The target was a DUF1257 domain-containing protein from Synechocystis, possibly a single domain of the full protein. The site comprised its N-terminal segment and strand, a neighboring helical face and nearby loops. The binder was an antibody Fv with a heavy chain (HC) and a light chain (LC), numbered sequentially along each chain. Residues without an HC or LC label belong to the target. All structures and binding outcomes described here were computed, not measured.

Target: MSHFSTLRTKITNAEVLTSSLNDLGITTKTEADVRGYNGQRIRADIVAVLDGDYDLGWSRNGDGSFDLIADLWGVAKKHNQTELINSINQKYAVNQTLAEVKQRGLQNANVKLVVH

Starting design: VH: EVQLVESGPALVKPTQTLTLTCSFSGFSLSTSDFSVSWIRQPPGKALEWLALIFSGDDDDYITYSSSLKTRLTISKDTSKSQVVLTMTNMDPVDTATYYCARGLYHNGLYTGAFGLWGRGTLVTVSS VL: QPVLTQPPSASGTPGQRVTISCSGSSSNIDLFPVSWYQQVPGTAPKLLIYGDNKRPSGVPDRFSGSKSATSASLAISGLQSEDEADYYCAALDLSLNNETVFGGGTKLTVL

Trial 1 combined HC F54K/Y110R with LC L31F. HC Phe54 had packed against His3 and Trp73, HC Tyr110 had touched Trp73 and paired its backbone with Phe4, and LC Leu31 had paired its backbone with Arg8. The combination was predicted to be strongly affinity-reducing. No reliable pose emerged. Replacing two rings beside Trp73 with flexible, charged side chains plausibly removed important packing.

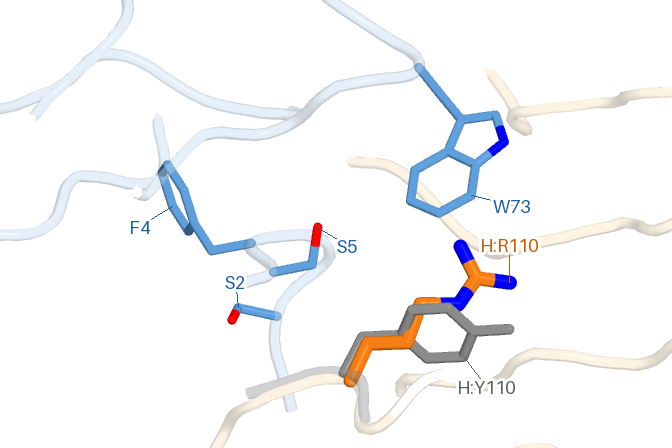
HC Y110R, overlaid on the earlier pose near Ser2, Phe4, Ser5 and Trp73, with the old side chain gray, the new one orange and target residues blue. Throughout, dashed lines are the polar contacts of just the one model drawn; a bond that most other predictions lack is treated as absent in the text.

Trial 2 introduced LC L92F/L94V. LC Leu92 had rested on Trp73, while LC Leu94 had packed against Thr82 and Ile85 and hydrogen-bonded to Thr82 through its backbone. Against the target, the variant was predicted to perform far worse than the working design, still the starting sequence. Its placement was uncertain. A larger ring and a shorter, branched side chain may have fitted the helical face poorly.

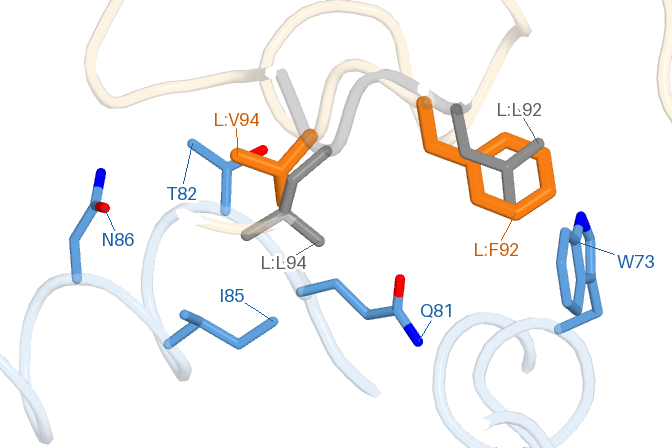
LC L92F/L94V with Trp73, Gln81, Thr82 and Ile85.

Trial 3 joined HC G56M/Y105F to LC N97S. HC Gly56 had grazed Tyr37, HC Tyr105 had packed on Met1, and LC Asn97 had hydrogen-bonded to Gln81. In terms of predicted binding, this was a large step backward. The complex could not be modelled with confidence. Loss of a flexible loop glycine or shortening of the polar side chain facing Gln81 could have been responsible.

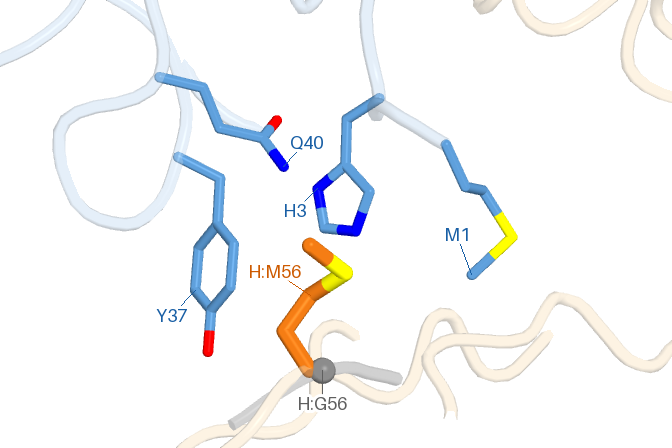
HC G56M with Met1, His3, Tyr37 and Gln40.

Trial 4 tested HC F54P/G108D, altering the ring against His3 and Trp73 and a glycine whose backbone bonded to Ser2. The pair was computed to be strongly affinity-reducing, and no dependable pose was found. Proline offers no aromatic face and constrains the backbone, a likely cost, although the aspartate could also have contributed.

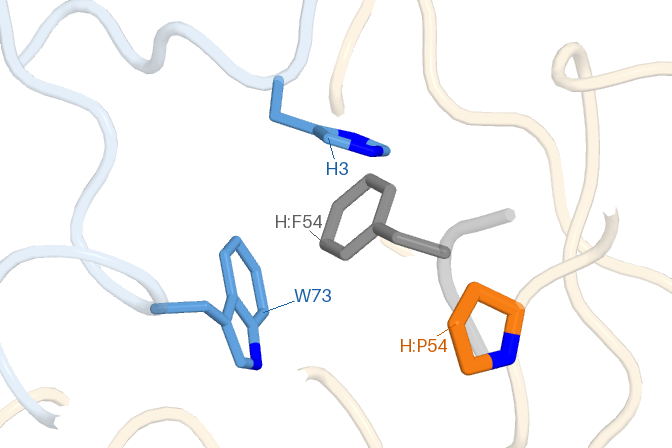
HC F54P with His3 and Trp73.

Trial 5 made HC D57L/Y105I. HC Asp57 had bonded to Tyr37 through its backbone, and HC Tyr105 had lain against Met1. The variant was predicted to perform on par with the working design and was not kept. HC Leu57 preserved the bond, which needed no particular side chain. HC Ile105 only brushed Ser2, while LC Asp30 gained a salt bridge and a backbone hydrogen bond to Arg8. The tyrosine's packing on Met1 therefore appeared dispensable, or was offset.

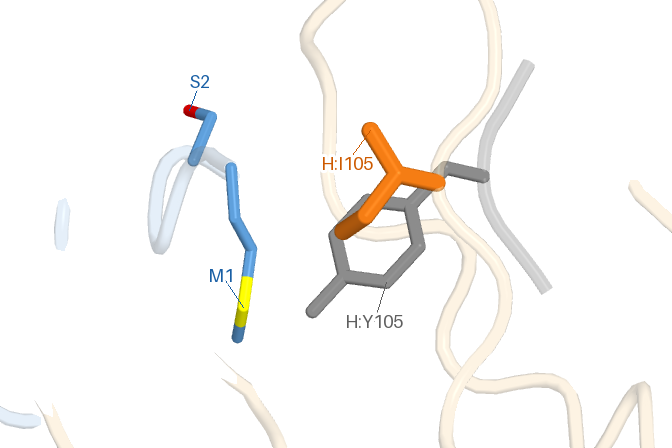
HC Y105I with Met1 and Ser2.

Trial 6 examined HC F54Y/D59L. HC Phe54 had contacted His3 and Trp73, and HC Asp59 had lightly touched Lys77. For modelled binding, the pair was a major step backward, leaving no well-defined pose. The added hydroxyl may have been poorly accommodated, or removing a negative charge near Lys77 may have been costly.

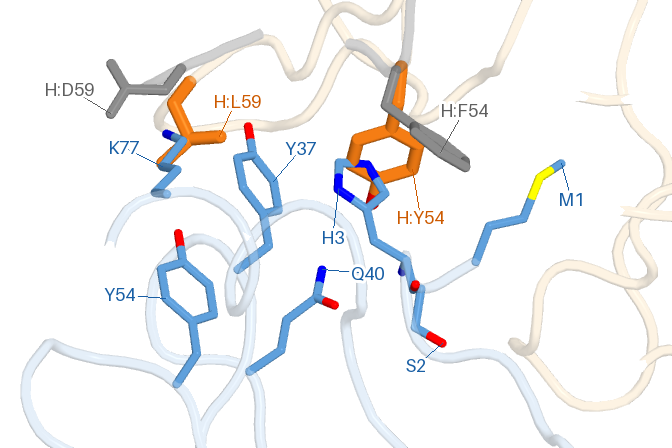
HC F54Y/D59L, overlaid on the earlier pose near His3, Tyr37, Tyr54 and Lys77.

Trial 7 combined HC Y105N with LC L92I/L94F, replacing residues that had packed on Met1, on Trp73, and on Thr82 and Ile85, respectively. The set was predicted to be sharply affinity-reducing. Again, the binder could not be placed reliably. Together with trial 2, this suggested that at least one of the two LC leucines was sensitive to shape, since all their replacements were hydrophobic.

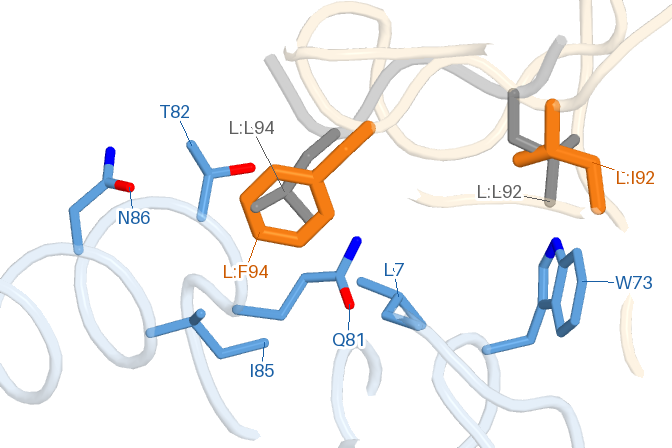
LC L92I/L94F with Leu7, Trp73, Thr82 and Ile85.

Trial 8 introduced HC F54W/G108R, at the ring facing His3 and Trp73 and the glycine bonded to Ser2. Against the target, this variant was predicted to perform better, and it became the working design. HC Trp54 retained both ring contacts, and HC Arg108 kept a backbone hydrogen bond to Ser2, though not the backbone-to-backbone pairing. LC Asp30 gained a salt bridge and a backbone bond to Arg8, and LC Leu31 packed on Leu7. The broader indole may have covered His3 and Trp73 more fully, but its effect was not separated from the arginine's.

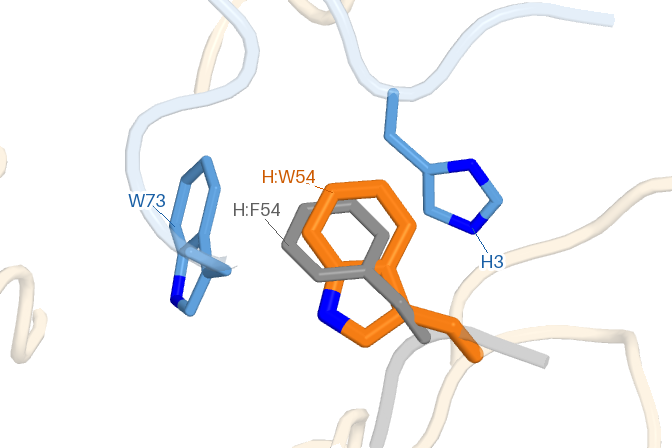
HC F54W with His3 and Trp73.

Trial 9 paired HC G115D with LC P33S. HC Gly115 had made no stable target contact, and LC Pro33 had only skimmed Thr6. In terms of predicted binding, the pair was an improvement, and both mutations were carried forward. Neither new residue engaged the target steadily. HC Asp57 now packed on Tyr37 and hydrogen-bonded to Tyr54 and the Asn38 backbone. HC Tyr61 gave up its Tyr37 packing and Tyr54 bond, and HC Leu52 left Trp73. The benefit was presumably indirect, perhaps through altered loop conformations.

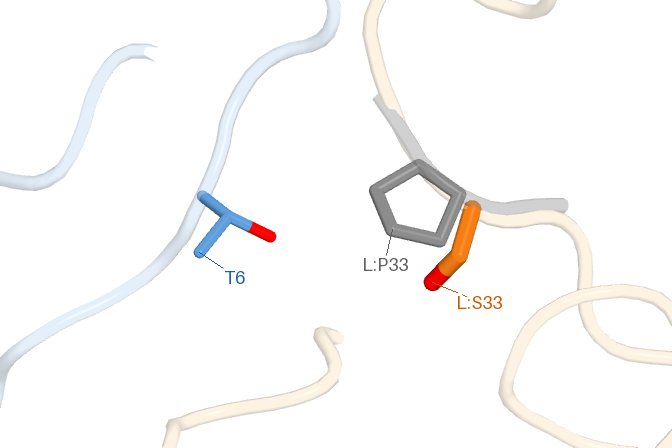
LC P33S with Thr6.

Trial 10 tested HC F34Y with LC N53S, at positions that had lacked persistent target contacts. The pair was computed to be essentially affinity-neutral and was set aside. HC Tyr34 packed on Met1, LC Ser53 remained unengaged, and HC Tyr61 lost a hydrogen bond to the Gly74 backbone. The gain and loss may have cancelled.

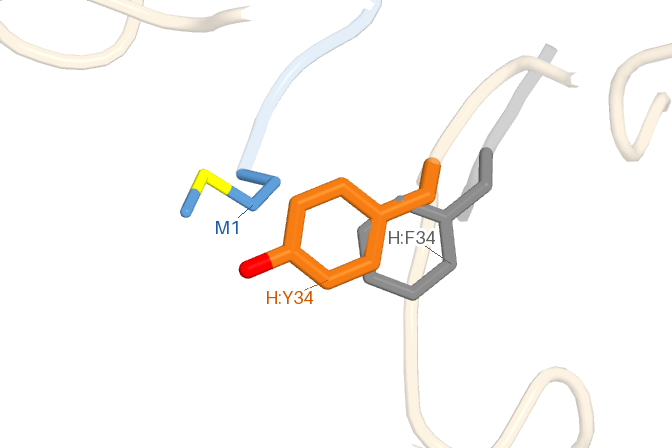
HC F34Y with Met1.

Trial 11 combined HC F34Y/S35A with LC P56R. None of the old residues had touched the target consistently. The variant was predicted to outperform the working design and replaced it. HC Tyr34 took over Met1 packing from HC Asp33, and HC Ser55 settled against Tyr37. HC Ala35 and LC Arg56 made no lasting target contact. Because F34Y had also appeared in the neutral trial 10, its accompanying mutations probably mattered, though the contacts did not show how.

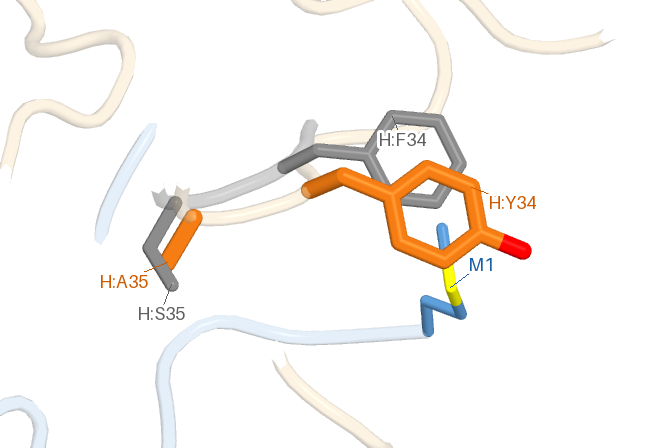
HC F34Y/S35A with Met1.

Trial 12 made HC W54F/D57G. HC Trp54 had packed on His3 and Trp73, while HC Asp57 had engaged Tyr37, Asn38 and Tyr54. For predicted binding, this was a step backward from the working design. HC Phe54 kept both partners, but HC Gly57 offered only a backbone bond to Tyr37. HC Tyr61 returned to Tyr37 and Tyr54, and HC Tyr105 bonded to Ser2. Contacts from HC Tyr34 to Met1, HC Ser55 to Tyr37 and HC Asp59 to Lys77 disappeared. The smaller ring, the missing aspartate or both likely weakened the fit.

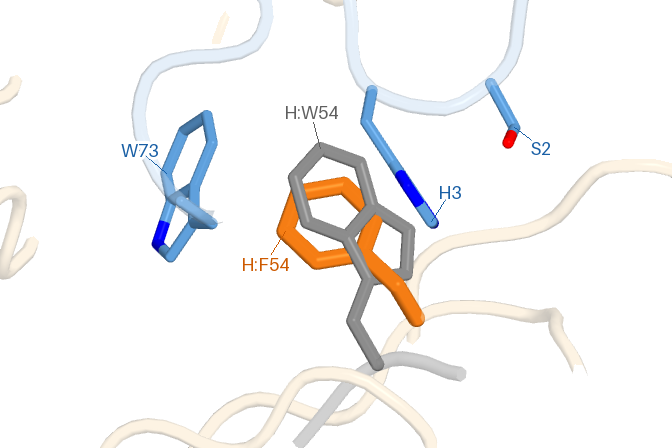
HC W54F with Ser2, His3 and Trp73.

Trial 13 restored two starting residues with HC W54F/R108G. HC Trp54 had covered His3 and Trp73, and HC Arg108 had by then packed on Met1 and paired its backbone with Ser2. The reversion was predicted to be affinity-reducing. HC Phe54 again kept its contacts, whereas HC Gly108 scarcely reached Met1 and Ser2. HC Tyr34 left Met1, and HC Ser55 and HC Asp57 stopped packing on Tyr37. New contacts, including a salt bridge from HC Asp58 to Lys77, apparently did not compensate. This supported the tryptophan and arginine as a pair.

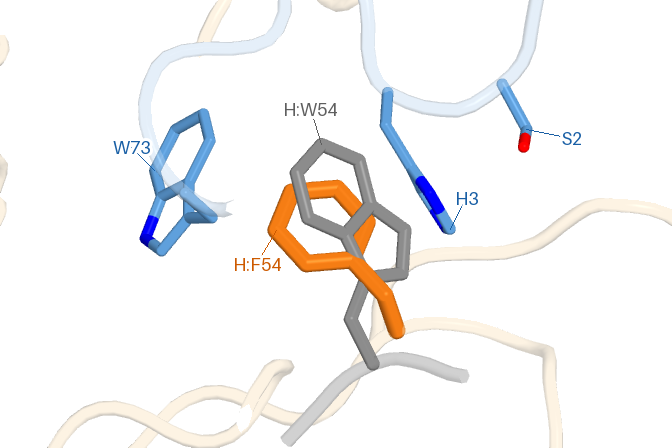
HC W54F with Ser2, His3 and Trp73.

Trial 14 introduced LC L31F/L94F/N97H. LC Leu31 had paired its backbone with Arg8, LC Leu94 had packed on Leu7, Thr82 and Ile85, and LC Asn97 had hydrogen-bonded to Thr82. The variant was predicted to perform far worse than the working design. LC Phe31 kept the pairing and packed on Leu7 and Arg8. LC Phe94 held Thr82 and Ile85 but lost Leu7, and LC His97 made only glancing contact with Gln81 and Thr82. The lost hydrogen bond and bulkier rings may have disturbed the fit against the helix.

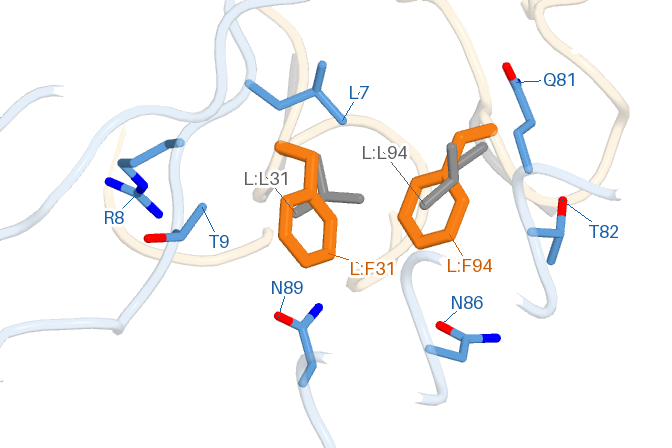
LC L31F/L94F with Leu7, Arg8, Thr82 and Asn86.

The best design overall came from trial 11 and carried HC F34Y/S35A/F54W/G108R/G115D and LC P33S/P56R. It was predicted to bind far better than the starting design, with a confidently modelled interface.

Final design: VH: EVQLVESGPALVKPTQTLTLTCSFSGFSLSTSDYAVSWIRQPPGKALEWLALIWSGDDDDYITYSSSLKTRLTISKDTSKSQVVLTMTNMDPVDTATYYCARGLYHNRLYTGAFDLWGRGTLVTVSS VL: QPVLTQPPSASGTPGQRVTISCSGSSSNIDLFSVSWYQQVPGTAPKLLIYGDNKRRSGVPDRFSGSKSATSASLAISGLQSEDEADYYCAALDLSLNNETVFGGGTKLTVL

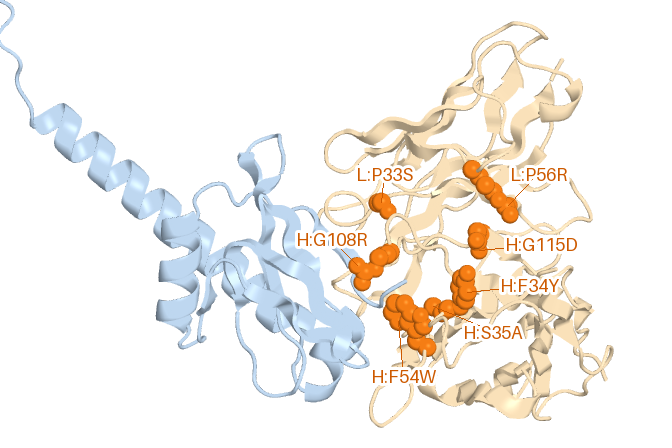
The final complex, with the target pale blue, the binder pale orange and side chains differing from the start as orange spheres.

Overall, the predictions favored aromatic packing around Trp73, supplied by HC Trp54, HC Tyr61 and HC Tyr110, with HC Tyr61 also hydrogen-bonding to Asp71 and Gly74. The target's N-terminal stretch was held by backbone pairing from HC Arg108, HC Tyr110 and LC Leu31. HC Tyr34 and HC Arg108 packed on Met1, and an acidic LC Asp30 met Arg8. Aspartate at HC 57 suited Asn38 and Tyr54 in the later designs, although leucine had been tolerated earlier. On the helical face, the favored residues were leucine at LC 92 and 94, and asparagine at LC 97 and 98 for hydrogen bonds to Thr82 and Gln81.

The predictions disfavored variants with lysine, proline or tyrosine at HC 54, arginine at HC 110, phenylalanine at LC 31, or any tested replacement at LC 92, 94 or 97. Because every trial changed several residues, these cautions applied to combinations rather than to isolated mutations.